The target was a TonB family protein from Acinetobacter, possibly a single domain of it. The site lay almost entirely on its β-strands, and the binder was a 126-residue nanobody, numbered sequentially along its chain. All structures and binding effects were computed, and none was tested experimentally.

Target sequence: QWSRSPRLTVSPKDLQGEARSVVVLIEAEEKGKITNVRVTRSSGIPSLDDKVVRAVRSAKVKPYMENGVAYPSIAEQPCEVTP

Starting nanobody: QVQLQESGGGLVMTGGSLRLSCAVSGRTDSINLMAWFRQAPGKEREFVSGMLWNYGVTYSADSVKDRFTISRDKTKNTVYLQMNSLKPEDTAVYYCAARVGSDRTYRFPESEFDYWGQGTQVTVSS

Predicted starting complex, target first:
């Protein structure tokens, strides 16, 4: 569903030695531009949550088309980050 | 197996306000998306405002987003549309719609919605 995938660089210190998970809700307009990202389940590390949100906001999603018409969408996206 | 019943429509002056209600009954535990649509005479039915049921997150059409607010009362199984600053172009039959299932992607074309109410007329006069 990504036309341009999120790019995220994290240090081992950012993860505190453990795999982390953040769930975000992504709003995208008809052409796939992401217009809003909100955290629905925090990783427990606010700075990591912020990095994930920034990475997702710089990405793009593949537009949803129905009968040649593009529609905006909202999607719940789990994001897993490993050391 | 979901029933939707709209109420609260009527005649109102330009600049006025109205609150629509949608009573939700039946097998409501699988609802994941609720929305209001409207259809003016001679026009296709169009999306107005929707709510992601599990999160309470709302999304509204640009033409109404500063004036209309979707909300809910879970204790009454009721969804509302608060309409403020009404204009003659808001005149339409307003429909409540529901989607059931577990899909975590939310979109608002009519085809996404499984259950529909009968509609309630809103008329905005000059």
């Amino acid at each position: 569903q990504w036309s341009r995938s999120p790019r995220l660089t994290v240090s081992p210190k950012d993860l505190q030695g453990e795999a982390r998970s953040v769930v975000v809700l992504i709003e995208a307009e008809e052409k796939g531009k992401i217009t809003n990202v909100r955290v629905t389940r925090s990783s427990g590390i606010p700075s990591l949550d912020d990095k994930v949100v920034r990475a997702v906001r710089s990405a793009k999603v593949k537009p949803y088309m129905e009968n040649g018409v593009a529609y905006p969408s909202i999607a719940e996206q789990p994001c897993e980050v490993t050391p | 197996q979901v029933q939707l019943q709209e109420s609260g429509g009527g005649l109102v002056m330009t600049g006025g306000s109205l609150r629509l209600s949608c009573a939700v009954s039946g097998r409501t535990d699988s609802i994941n998306l609720m929305a209001w649509f409207r259809q003016a005479p001679g026009k296709e039915r169009e999306f107005v405002s929707g709510m992601l049921w599990n999160y309470g997150v709302t999304y509204s059409a640009d033409s109404v987003k500063d004036r209309f607010t979707i909300s809910r009362d879970k204790t009454k199984n009721t969804v509302y549309l608060q309409m403020n600053s009404l204009k003659p172009e808001d005149t339409a039959v307003y429909y409540c719609a529901a989607r059931v299932g577990s899909d975590r992607t939310y979109r608002f074309p009519e085809s996404e919605f499984d259950y529909w109410g009968q509609g309630t007329q809103v008329t905005v006069s000059s």

Initially, the nanobody's CDR2 loop met target L25, R38, T40, P72, I74 and E76. Its CDR3 loop formed backbone hydrogen bonds with target I74 and E76 and reached target Y64, E66, Y71 and S73. Each mutant carried nanobody swaps and was compared with the parent, the best design up to that point.

## Mutant 1

L52N and Y55F in CDR2, with T105R in CDR3, scored far below the parent and yielded no reliable pose. L52 had packed against target L25 and I74, Y55 had touched target T40 and hydrogen-bonded to E76, and T105 had only grazed the target. Polar asparagine may have suited the hydrophobic patch poorly, but no swap was isolated.

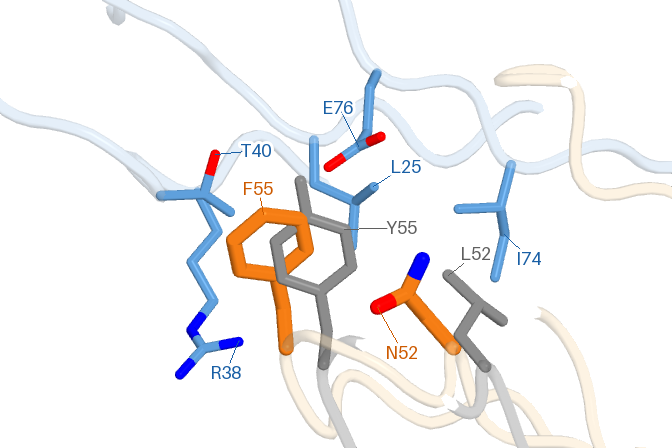
Y55F and L52N near target L25, T40, I74 and E76, with old side chains gray, new ones orange and target residues blue. In every panel, a dashed line is a polar contact in that particular model; the discussion ignores those that don't recur across predictions.

## Mutant 2

T105V scored about level with the parent and was not kept. Threonine and the similarly shaped valine both barely reached target I74 and A75, suggesting that the hydroxyl contributed little.

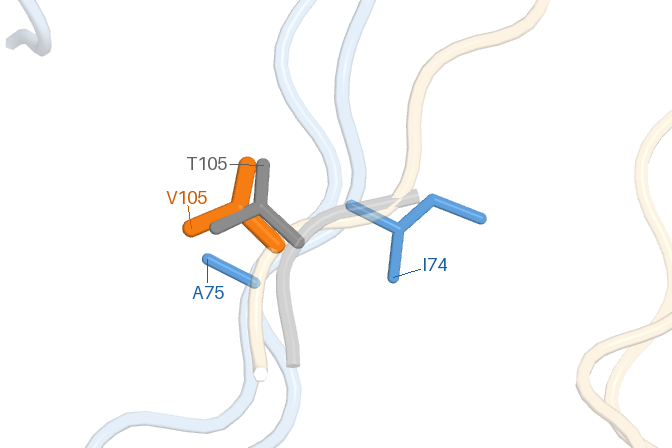
T105V beside target I74 and A75.

## Mutant 3

With Y59R in CDR2 and R104F in CDR3, predicted affinity was far lower. Y59 had rested on target P72, while R104 had formed a salt bridge and a backbone hydrogen bond with target E76. The mutant could not be placed with confidence, leaving the cause unresolved.

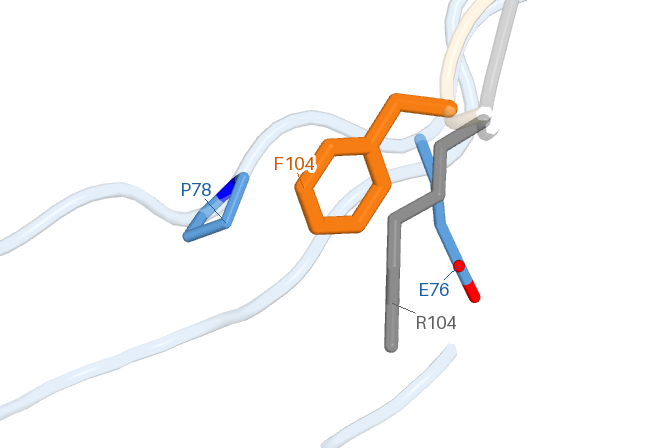
R104F beside target E76 and P78.

## Mutant 4

Y55F with R104T scored above the parent and replaced it. F55 gave up the hydrogen bond to target E76 but kept its packing on T40 and E76 and added L25, a suitable neighbor for a nonpolar ring. T104 lost the salt bridge but retained the backbone bond and packing with target E76. Nanobody R107 also gained a hydrogen bond to target S73. Both lost polar contacts were apparently dispensable, although neither swap could be credited alone.

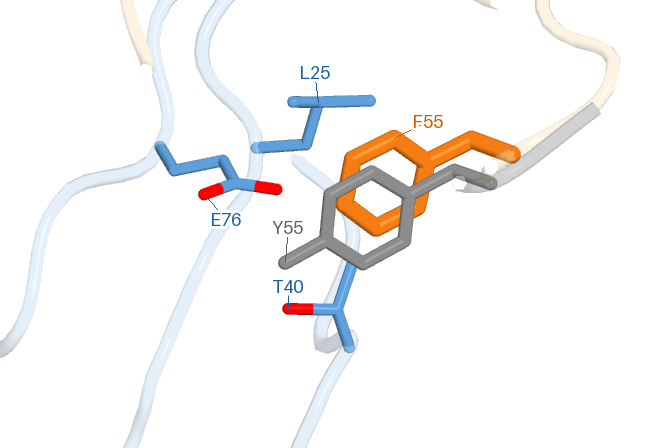
Y55F among target L25, T40 and E76.

## Mutant 5

R107K, in CDR3, lowered predicted affinity. Arginine had packed on target Y64 and S73 and hydrogen-bonded to S73, whereas lysine touched only Y64. Since the charge was preserved, the lost contact with S73 was the likelier cause.

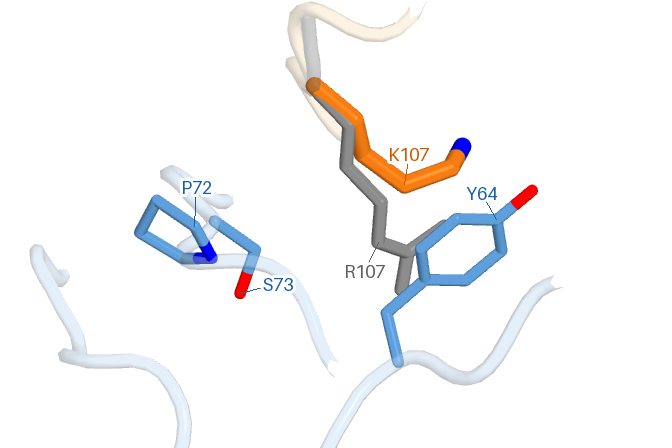
R107K near target Y64, P72 and S73.

## Mutant 6

The combination of N54D in CDR2 with T104N and Y106F in CDR3 scored far below the parent. N54 had made no steady contact, but T104 and Y106 had supplied the backbone bonds to target E76 and I74. Side-chain changes could have disturbed this pairing, though no dependable pose emerged to show it.

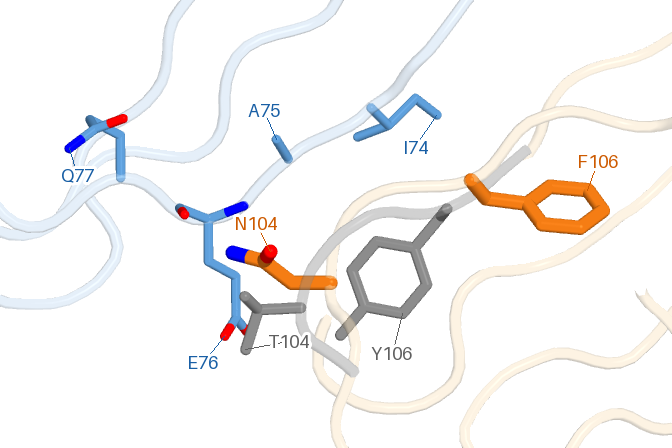
Y106F and T104N, overlaid on the parent's pose, near target I74, A75 and E76.

## Mutant 7

Predicted affinity fell sharply with F55V, Y59M and R107S, and the binding orientation became uncertain. The original side chains had covered target L25, T40 and E76 (F55), P72 (Y59), and Y64 and S73 (R107). All three replacements were smaller, so they may have removed too much packing at once.

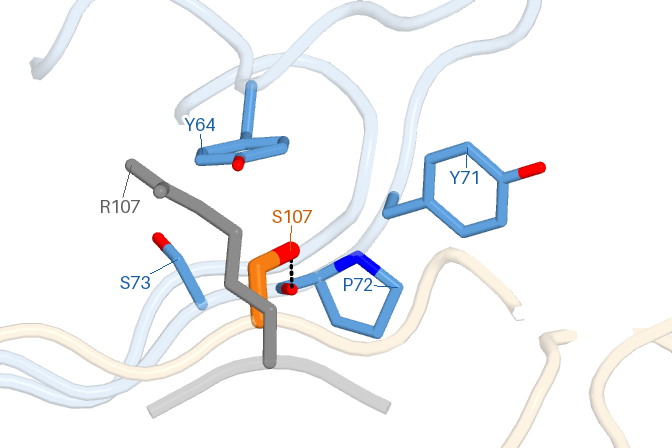
R107S near target Y64, Y71 and S73.

## Mutant 8

V57L, in CDR2, raised predicted affinity and gave the next parent. Valine had touched target L25 and R38, while leucine touched only R38. However, nanobody Y59 left target P72, packed on E27 and I74, and hydrogen-bonded to E27. The benefit thus appeared indirect, with the longer side chain favoring a better placement of the nearby tyrosine.

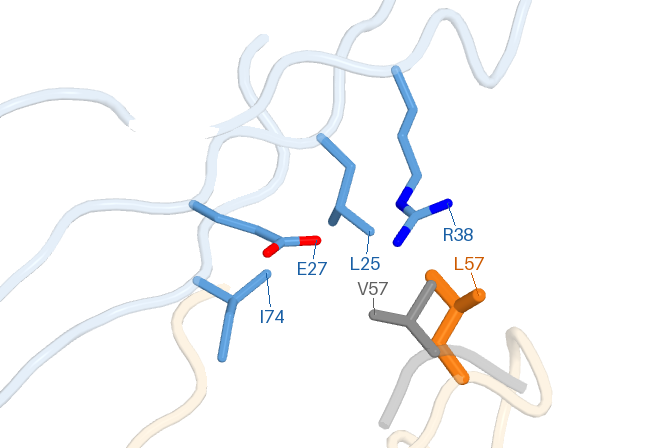
V57L near target L25, E27, R38 and I74.

## Mutant 9

T105V with R107M scored below the parent. V105 remained at the fringe of the interface, and M107 kept the packing on target Y64 and S73 but lost the hydrogen bond to S73. Because T105V alone had been neutral in an earlier parent, suspicion fell on the methionine, which apparently offered nothing in place of that bond.

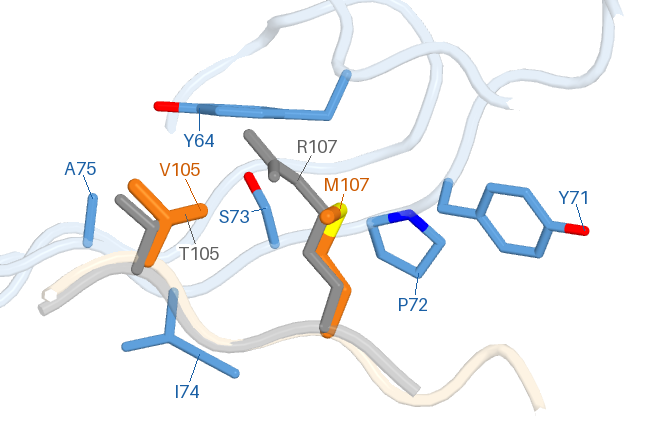
R107M and T105V near target Y64, S73, I74 and A75.

## Mutant 10

For Y59H with the CDR3 swap P109Q, predicted affinity was much lower. Q109 packed on target Y71 as proline had, but the shorter H59 lost all steady contact, including the bond to target E27. Nanobody L57 shifted from target R38 to I74, and R107 lost its bond to target S73. The contacts pointed to position 59, without excluding a cost from P109Q.

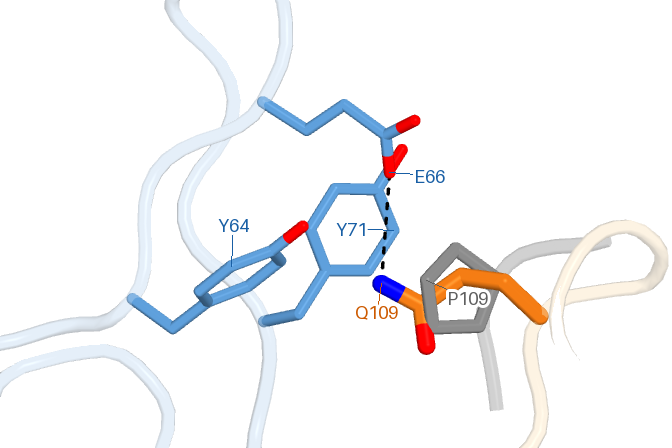
P109Q near target Y64, E66 and Y71.

## Mutant 11

T104V scored below the parent. Valine preserved both the backbone bond and the packing with target E76, so the contacts did not explain the drop. A hydroxyl may simply have suited this acidic neighbor better than a methyl group.

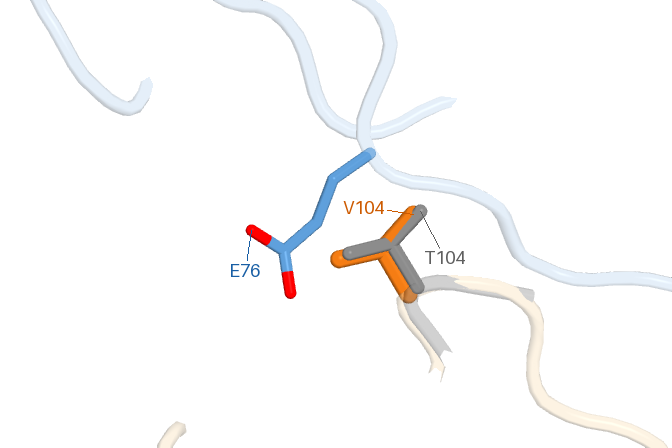
T104V beside target E76.

## Mutant 12

Y59I alone made predicted affinity far lower. Isoleucine made no steady contact, forfeiting the bond to target E27 and the packing on E27 and I74. Nanobody L57 moved from target R38 onto those two residues and P109 reached target E66, without compensating. As with histidine, the result suggested that this position needed tyrosine's reach and hydroxyl.

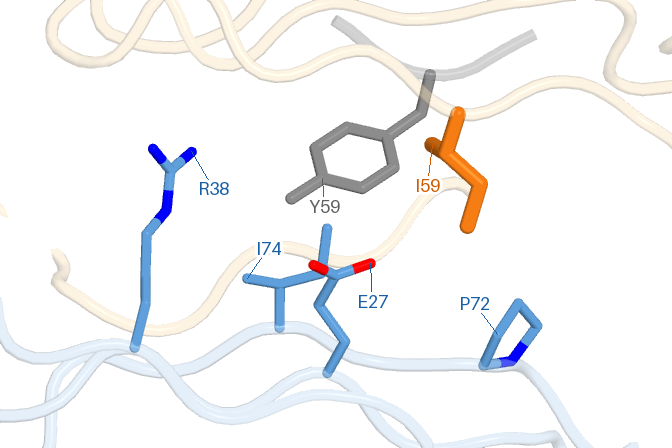
Y59I near target E27, R38, P72 and I74.

## Mutant 13

Three CDR3 swaps, V100T, R107I and P109R, together scored above the parent and were carried forward. Position 100 made no steady contact before or after. I107 lost the hydrogen bond to target S73 but, unlike methionine, added Y71 to its packing on Y64 and S73. R109 kept target Y71 and reached E66, while nanobody T105 gained target Y64. Fuller packing on the tyrosines and a positive charge near the glutamate plausibly helped, but their contributions were not separated.

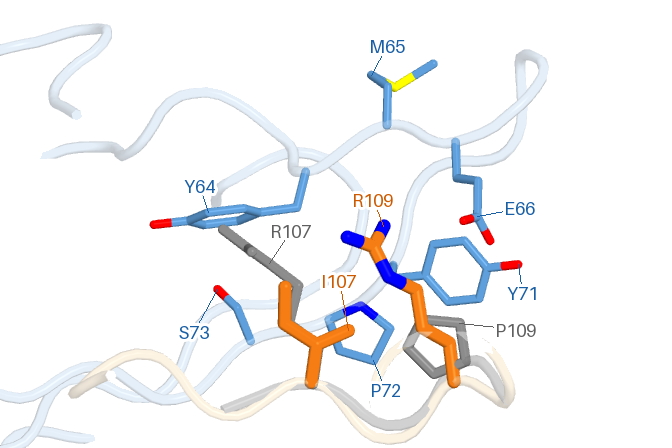
R107I and P109R near target Y64, E66, Y71 and S73.

## Mutant 14

L52A, Y106S and R109E produced a far lower predicted affinity and no credible pose. L52 had covered target L25 and I74. Y106 had packed on target I74 and E76 and by now also hydrogen-bonded to E76. Truncating both probably weakened the central packing, and E109 may have been repelled by target E66.

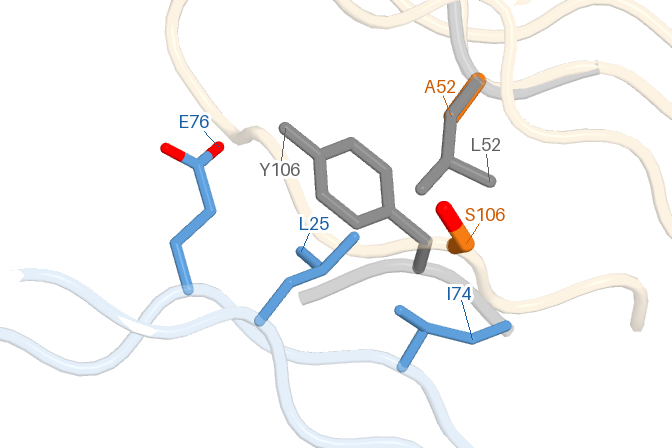
Y106S and L52A, overlaid on the parent's pose, near target L25, I74 and E76.

## Mutant 15

L57M with Y106K scored well below the parent, by a large margin, and its placement was unreliable. L57 had packed on target R38, and Y106 on target I74 and E76. A flexible lysine may have substituted poorly for the ring despite the nearby negative charge, although L57M could also have contributed.

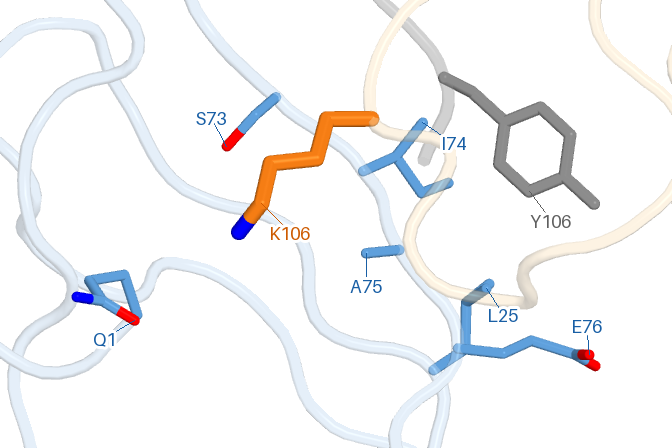
Y106K near target L25, I74 and E76.

## Mutant 16

Under F55H, Y59W and Y106D, predicted affinity dropped steeply, with no trustworthy pose. The swaps altered three aromatic residues that had together covered target L25, E27, T40, I74 and E76. Possible causes included histidine's polarity beside target L25, loss of the hydroxyl that met E27, and an aspartate placed near E76.

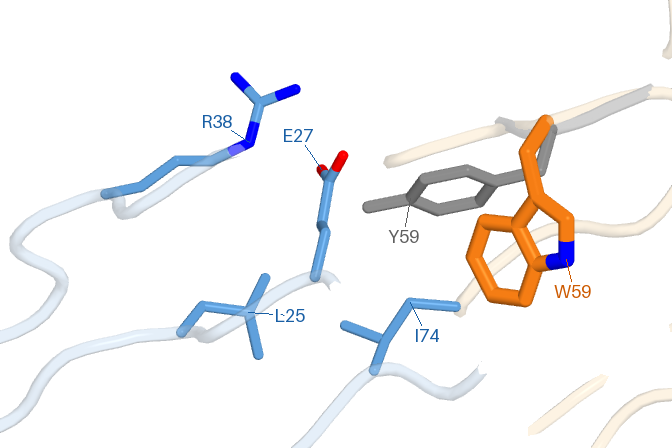
Y59W, overlaid on the parent's pose, near target L25, E27, R38 and I74.

## Final design

Mutant 13 was the best design overall, carrying Y55F, V57L, V100T, R104T, R107I and P109R. It scored far above the starting nanobody, and its interface was predicted with confidence.

Final nanobody: QVQLQESGGGLVMTGGSLRLSCAVSGRTDSINLMAWFRQAPGKEREFVSGMLWNFGLTYSADSVKDRFTISRDKTKNTVYLQMNSLKPEDTAVYYCAARTGSDTTYIFRESEFDYWGQGTQVTVSS

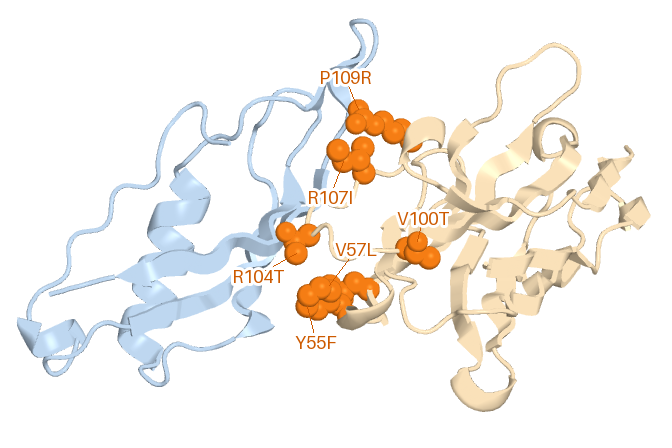
The final complex, with the target pale blue, the nanobody pale orange and the changed side chains as orange spheres.

## Features favored by the predictions

The predictions favored a CDR3 paired with the target strand through backbone bonds from T104 to target E76 and from Y106 to target I74. Threonine suited position 104 better than valine, and no salt bridge was required there. Nonpolar nanobody residues covered the adjacent patch, with L52 and F55 on target L25, and L52 and F108 on target I74. Leucine was preferred to valine at 57, against target R38, and the clearest requirement was tyrosine at 59, bonded to target E27.

Around target Y64, Y71 and E66, the favored combination was branched, hydrophobic I107 and positively charged R109, with nanobody S111 hydrogen-bonded to E66. Swaps to avoid included shorter side chains at 59, lysine at 107 and probably methionine there. Every mutant that altered L52 or Y106, or added an acidic residue, scored far below its parent, although those changes were only examined in combination with others.